A surface that mixes hydrophobic side chains, basic side chains and exposed backbone poses a chemical problem: a binder must cover the nonpolar parts without leaving polar groups stripped of both water and partners. The surface here belongs to a ubiquitin-like domain-containing protein from Endopterygota, and the binder is a nanobody. All structures and binding effects are computed estimates, and only experiment could confirm them.

Target sequence: MIITLKNLQQQTFTIEIDPSKTVKDLKDKIEAQEKYPALHQKLIYAGKILVDDDPLTQYNIDEKKFIVVMVSKPKVAETSTSNTDDAAKERTRYF

Starting nanobody: QVQLQESGGGLVQAGGSLRLSCAASGNSEVRELMGWYRQAPGKEREFVAAILRGGITFYADSVKGRFTISRDNAKNTVYLQMNSLKPEDTAVYYCASMTEPYWGQGTQVTVSS

This is the structural model for those sequences.
Amino acid sequence: MIITLKNLQQQTFTIEIDPSKTVKDLKDKIEAQEKYPALHQKLIYAGKILVDDDPLTQYNIDEKKFIVVMVSKPKVAETSTSNTDDAAKERTRYF
Amino acid sequence: QVQLQESGGGLVQAGGSLRLSCAASGNSEVRELMGWYRQAPGKEREFVAAILRGGITFYADSVKGRFTISRDNAKNTVYLQMNSLKPEDTAVYYCASMTEPYWGQGTQVTVSS
Repeated sequence: MIITLKNLQQQTFTIEIDPSKTVKDLKDKIEAQEKYPALHQKLIYAGKILVDDDPLTQYNIDEKKFIVVMVSKPKVAETSTSNTDDAAKERTRYF
Repeated sequence: QVQLQESGGGLVQAGGSLRLSCAASGNSEVRELMGWYRQAPGKEREFVAAILRGGITFYADSVKGRFTISRDNAKNTVYLQMNSLKPEDTAVYYCASMTEPYWGQGTQVTVSS
């Protein structure tokens, strides 16, 4: 299926993905194509925040509608054990 | 047919407050994710704040702690309370549905020093 996404700047892009894949798989494809870190993505469809382990079919995505992608910058201690980036202090972005 | 209607803009001194309103009429699907954008002269439109139907809120870093988005589902209205206003907040503020291609006409906010 072809999913249309819309970012906070109202720019649209498309991702082709097998609908049997998970939301996490979709986030990984978005990262590969648009360079939005998958861990910092929130995907919103039909008033819901999409959950990583759910198959895309669970949300009944209409290819004529948008999934909204929001990308946050991590706050310094957001992911306490991952590659925390102290330089992000100057560019912390809050949705 | 959907209409988004902004109100509450105006001229205010720095440090002052304004409350913007966005009334949505027509189809209820526009209320799934509603938000505010702003555009200063000669700049690109930027995200300000958004609210989900369930009440979860999102803010741009530049307005966090100063602006509060809220909604009244019975009135189909979204509000932006703007406190501690700065001259940098001067812009046309647009209400938008973020899941559908609907925009308001904009309301001018001017913050004088």

Numbering runs sequentially along each chain, without an antibody scheme. Every replacement is in the nanobody, and each trial is compared with the baseline, the best design up to that point.

The first trial, F58W in CDR2, ranks about level with the starting design. The phenylalanine rests against target K42, I44, M70 and F95. Tryptophan keeps K42 and M70 but exchanges the others for target L8, while the pose shifts and binder L52 leaves target G47. The larger ring seems to redistribute the packing without improving it, so F58 stays.

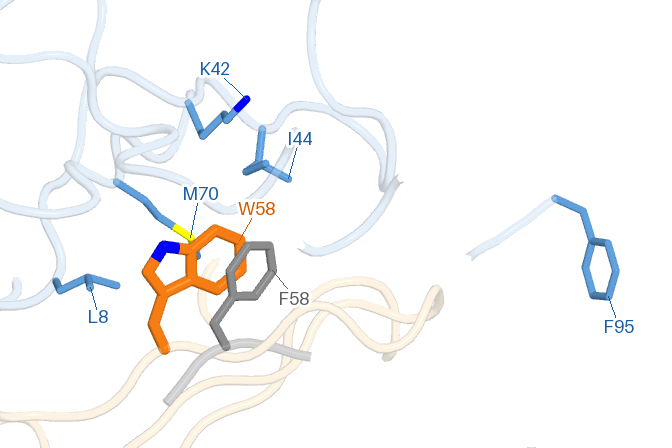
F58W is shown near target L8, K42, I44, M70 and F95, with the old side chain in gray, the new one in orange and target residues in blue. Dashes in these pictures mark polar contacts in a single prediction; the discussion ignores those that don't recur across predictions.

L52Y+E100Y is predicted to destabilize the complex. In the baseline, L52 of CDR2 lies against target I44, G47 and I49, whereas E100 of CDR3 only grazes target K6 and K65. The variant cannot be placed reliably. A rigid phenol may fit poorly in the leucine's space, but the two effects cannot be separated.

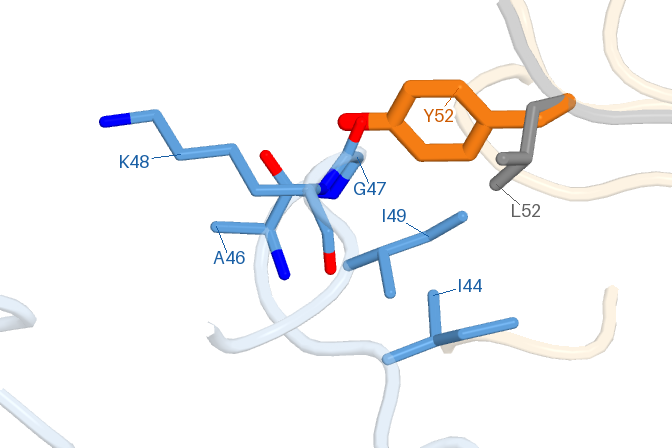
L52Y is laid onto the earlier pose beside target I44, A46, G47, K48 and I49.

With L33D+Y59H, predicted affinity decreases. L33 of CDR1 covers target I44, V68 and M70. Y59 of CDR2 leans on target Y94, near the end of the chain, and shares a backbone hydrogen bond with target F95. Again no dependable pose emerges. A carboxylate among nonpolar side chains is a plausible cost, though the histidine may contribute.

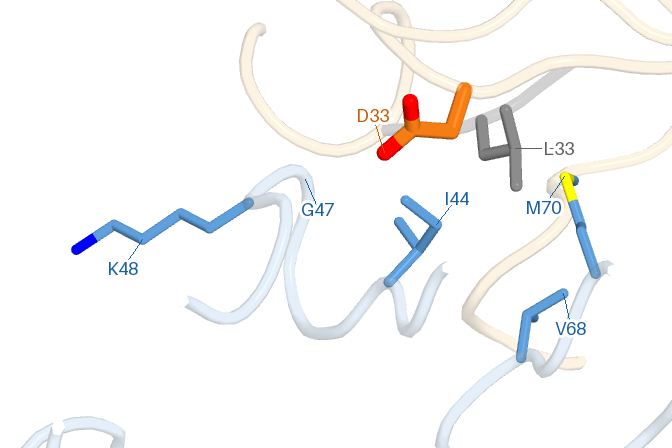
L33D is shown with target I44, G47, K48, V68 and M70.

For Y59W, the predicted effect is neutral. The tyrosine's packing and backbone bond give way to glancing contacts with target T92 and Y94. As the pose shifts, binder F58 loses target F95 and framework Y37 stops packing against target Q10. The contacts do not explain why these losses cost so little. The baseline keeps Y59.

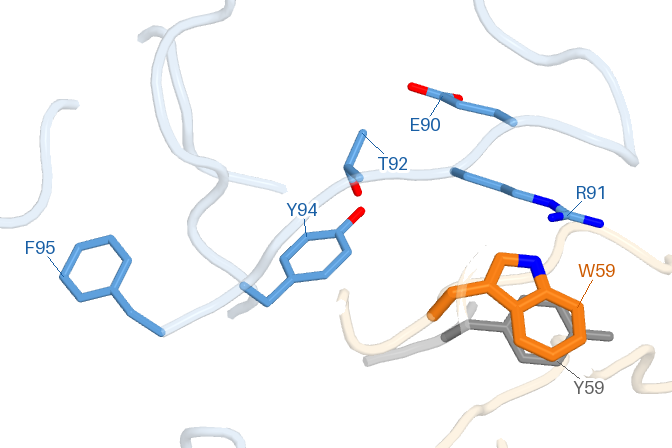
Y59W is shown with target E90, R91, T92, Y94 and F95.

I56W+E100F is predicted to stabilize the complex greatly. In CDR2, I56 hardly reaches target I49, but tryptophan spreads across I49, R91 and R93, and neighboring binder T57 gains backbone-to-backbone hydrogen bonds with both arginines. This resembles the pairing of β-strands. In CDR3, F100 forms a hydrogen bond from its backbone to target K6, which the glutamate only brushed. Both replacements enter the baseline.

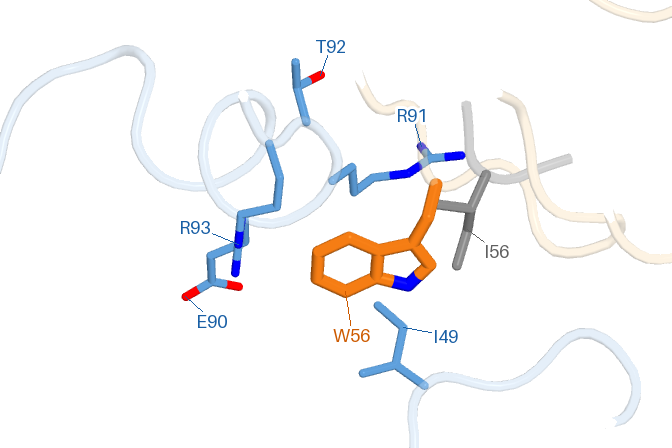
I56W is shown with target I49, E90, R91, T92 and R93.

The reversal W56I leaves predicted affinity essentially unchanged. Isoleucine now packs against target I49 and R91, giving up only R93. Since this variant differs from the start by E100F alone, that replacement appears to supply most of the preceding gain, even though the tryptophan's contacts look more impressive. The baseline retains W56.

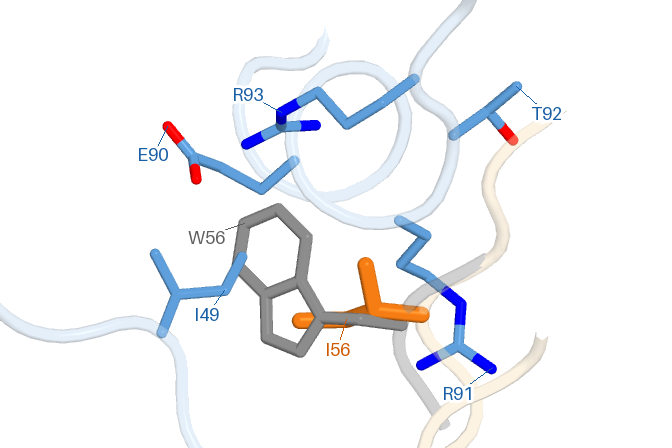
W56I is shown with target I49, E90, R91, T92 and R93.

L33K+Y59K ranks far lower. In this baseline, L33 still covers target I44, V68 and M70, while Y59 packs against target T92 and Y94 and pairs its backbone with R93 and F95. The variant has no trustworthy pose. Both trials that put a charge at position 33 fare badly, suggesting a need for nonpolar character there, although both also alter position 59.

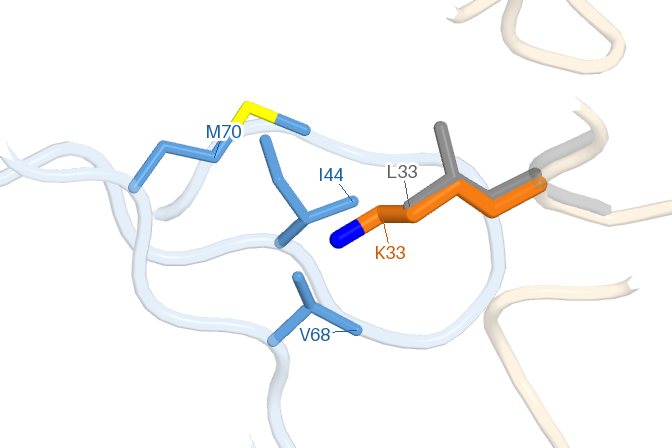
L33K is laid onto the earlier pose beside target I44, V68 and M70.

For E32F+W56H, the predicted effect is negative. In CDR1, E32 touches target A46, whereas phenylalanine reaches I44, G47 and K48. Histidine abandons the tryptophan's partners for target K42, the pose shifts, and binder T57 loses its hydrogen bonds with target R91, T92 and R93. The new packing probably fails to repay that loss, whichever replacement causes it.

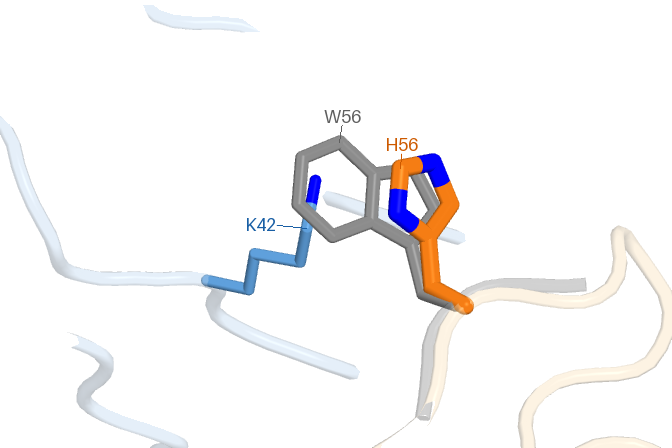
W56H is shown near target K42, with the old binder laid onto the new pose.

G54Y+Y59W is predicted to destabilize the complex severely. G54 of CDR2 skims target R91, and its replacement merely skims G47. W59 packs against target R91 in place of the tyrosine's packing and backbone pairing. Binder W56 loses both target arginines, although framework D61 gains a salt bridge with target R93. Y59W was neutral earlier, which casts suspicion on losing a glycine that may let the loop turn tightly. However, that earlier baseline lacked the more extensive backbone pairing, so Y59W could also matter here.

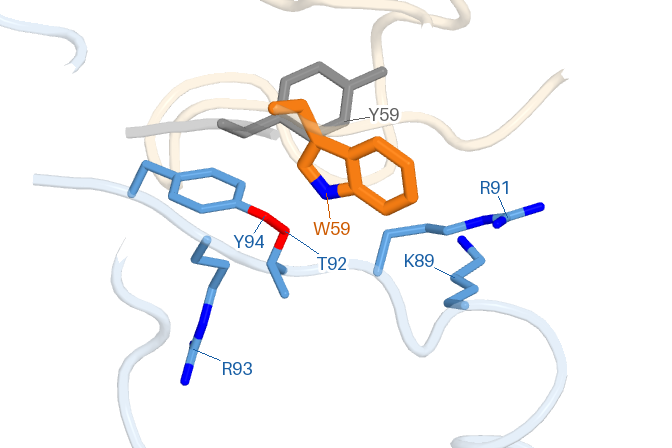
Y59W is shown with target K89, R91, T92, R93 and Y94.

With E32D, predicted affinity increases. The aspartate keeps the contact with target A46 and adds G47, while binder D61 gains a salt bridge with target K75. Charge is conserved, so the shorter side chain may simply sit better against this small-residue loop. D32 is carried forward.

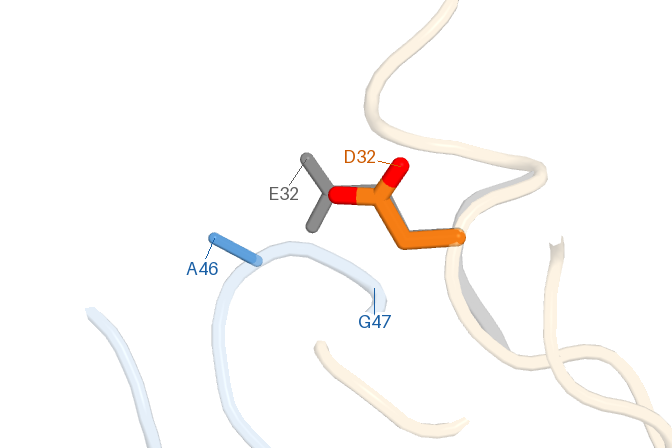
E32D is shown with target A46 and G47.

R53I+T99N ranks far higher. R53 of CDR2 has no lasting partner, whereas isoleucine settles against target G47. T99 of CDR3 makes only marginal contact with target K6, F66 and V68, but asparagine hydrogen-bonds to the backbone of target I44 and F66, and its own backbone pairs with F66. Binder M98 also gains packing on target V68, while D32 leaves target A46 and the D61 salt bridge disappears. An amide suits exposed backbone because it can both donate and accept hydrogen bonds, and removing an arginine may ease repulsion from a basic surface. Neither replacement is tested alone, and both join the baseline.

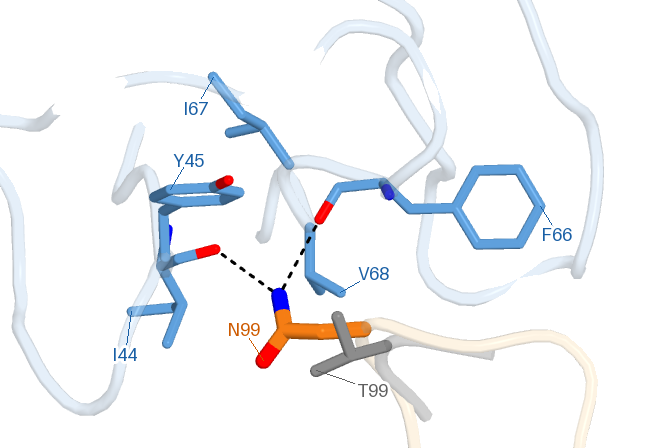
T99N is shown with target I44, Y45, F66, I67 and V68.

The predicted effect of T57S+F58D is strongly negative. T57 hydrogen-bonds with target R91, T92 and R93, but serine holds no stable contact. F58 bridges target I44, I49 and M70 to R93 and F95, whereas aspartate only brushes M70 and the terminal segment. The pose shifts, and binder W56 moves onto target K42, I44 and M70. Losing the aromatic ring and the strand-favoring β-branch together probably undoes the arrangement of CDR2.

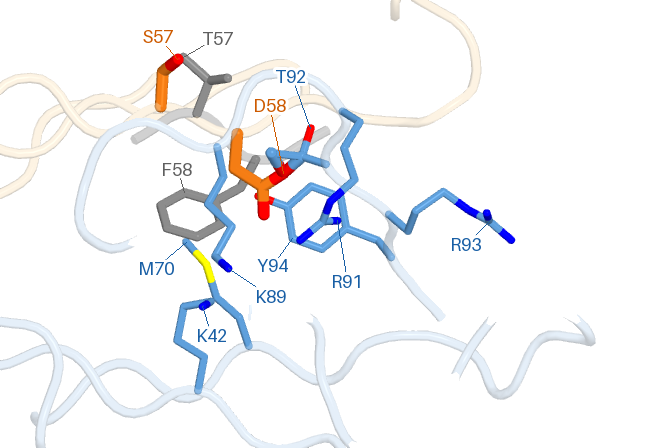
F58D and T57S are shown with target K42, M70, K89, R91, T92, R93 and Y94.

With P101V in CDR3, predicted affinity decreases sharply. Proline packs against target F66, while valine scarcely meets F66 or K6. Nearby, binder M98 loses target V68 and N99 loses its bond to the backbone of target I44. Small packing gains by binder L33 and L52 evidently do not compensate.

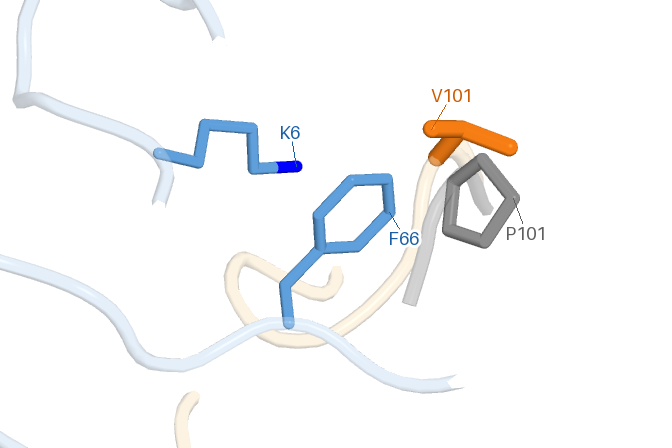
P101V is shown with target K6 and F66.

P101G also ranks lower, though by less than the valine variant. Glycine leaves target F66 and only grazes K6 and Q10. The same M98 and N99 contacts vanish, along with the bond from the M98 backbone to target K6. Since a branched residue and a flexible one cause similar losses, the proline ring probably holds CDR3 in shape as well as packing against the target.

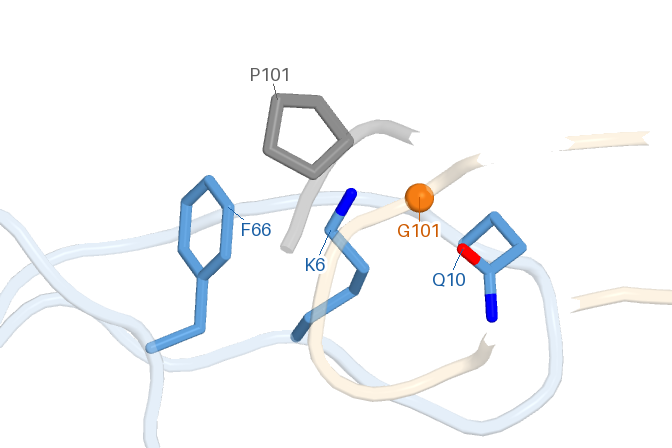
P101G is shown with target K6, Q10 and F66.

W56T+N99M is predicted to destabilize the complex greatly. Threonine keeps only a faint contact with target I49, and binder G54 and T57 lose backbone hydrogen bonds to target R91. Methionine packs against target I44, Y45 and V68 but makes none of the asparagine's hydrogen bonds. Nonpolar bulk seems a poor substitute for those bonds, though the loss of hydrophobic surface at position 56 may share the blame.

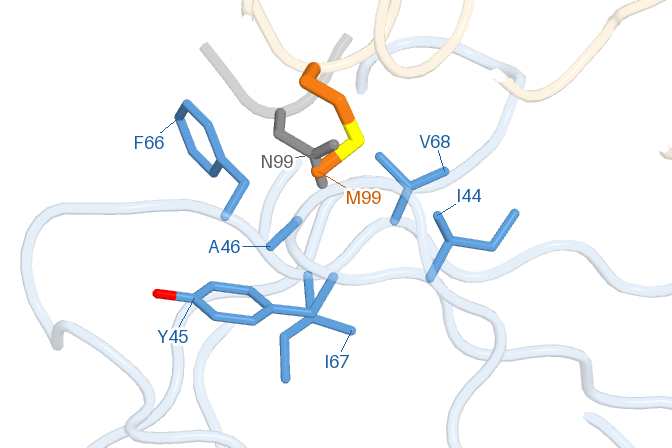
N99M is shown with target I44, Y45, A46, F66, I67 and V68.

E29D+L52R ranks far lower. In CDR1, aspartate preserves the glutamate's salt bridge with target K65. Arginine trades the leucine's packing on target I44, G47 and K48 for contact with I49 and a hydrogen bond to the G47 backbone. Binder G54 and T57 lose bonds to target R91, and W56 leaves target R93. The arginine is the likelier cause, consistent with the earlier trial that also enlarged position 52.

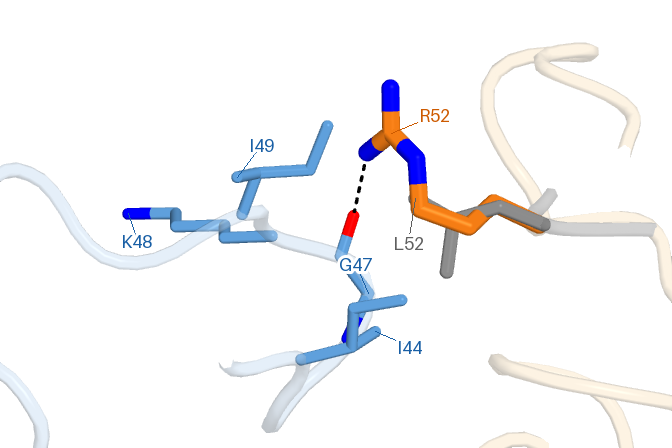
L52R is shown with target I44, G47, K48 and I49.

With T57E+M98E, predicted affinity decreases. E57 keeps the backbone pairing with target R91 and R93 and adds a salt bridge to K89, but lacks the threonine's other hydrogen bonds. E98 keeps its backbone bond to target K6 and adds a salt bridge there, but gives up packing on V68. Elsewhere, binder Y37 loses its bond to the backbone of target L8, and L52 leaves target I44. The new ion pairs, which compete with water, apparently cannot offset these losses.

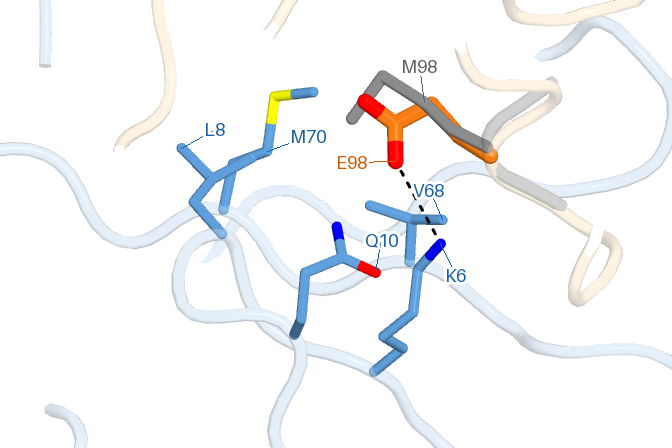
M98E is shown with target K6, L8, Q10, V68 and M70.

The best design overall is therefore the baseline carrying E32D+R53I+I56W+T99N+E100F. It ranks far higher than the start, and its interface is predicted with confidence.

Final nanobody: QVQLQESGGGLVQAGGSLRLSCAASGNSEVRDLMGWYRQAPGKEREFVAAILIGGWTFYADSVKGRFTISRDNAKNTVYLQMNSLKPEDTAVYYCASMNFPYWGQGTQVTVSS

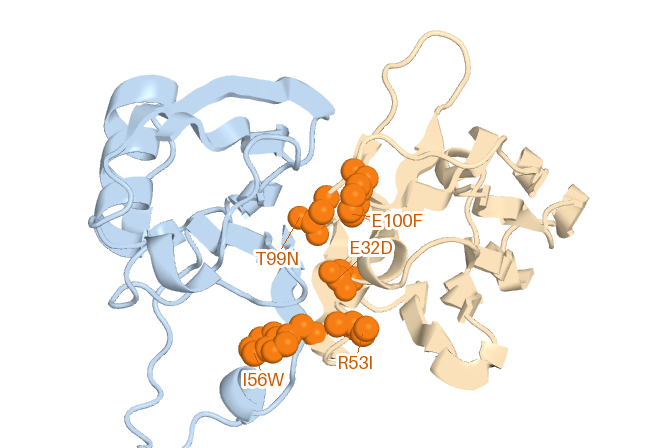
The final complex is shown with the target in pale blue, the binder in pale orange and the side chains that differ from the start as orange spheres.

Against this target, the predictions favor a nonpolar center bordered by backbone hydrogen bonds. Binder L33, L52, F58 and M98 cover the patch formed by target I44, I49, V68 and M70, while framework Y37 and F47 meet target L8. CDR2 runs alongside target R91 to F95, supported by G54, T57, Y59 and a hydrophobic residue at 56, either tryptophan or isoleucine. In CDR3, the favored combination is an amide at 99 for the backbone of target I44 and F66, phenylalanine at 100 and proline at 101. At the rim, the short acid D32 and nonpolar I53 sit against target G47, and E29 pairs with target K65.

The predictions disfavor replacing the proline and, on the less direct evidence of paired replacements, putting charge at 33, 52 or 58, adding bulk at 52 or 54, or placing histidine or threonine at 56. They also argue against buying salt bridges at the expense of packing, or extra packing at the expense of backbone hydrogen bonds.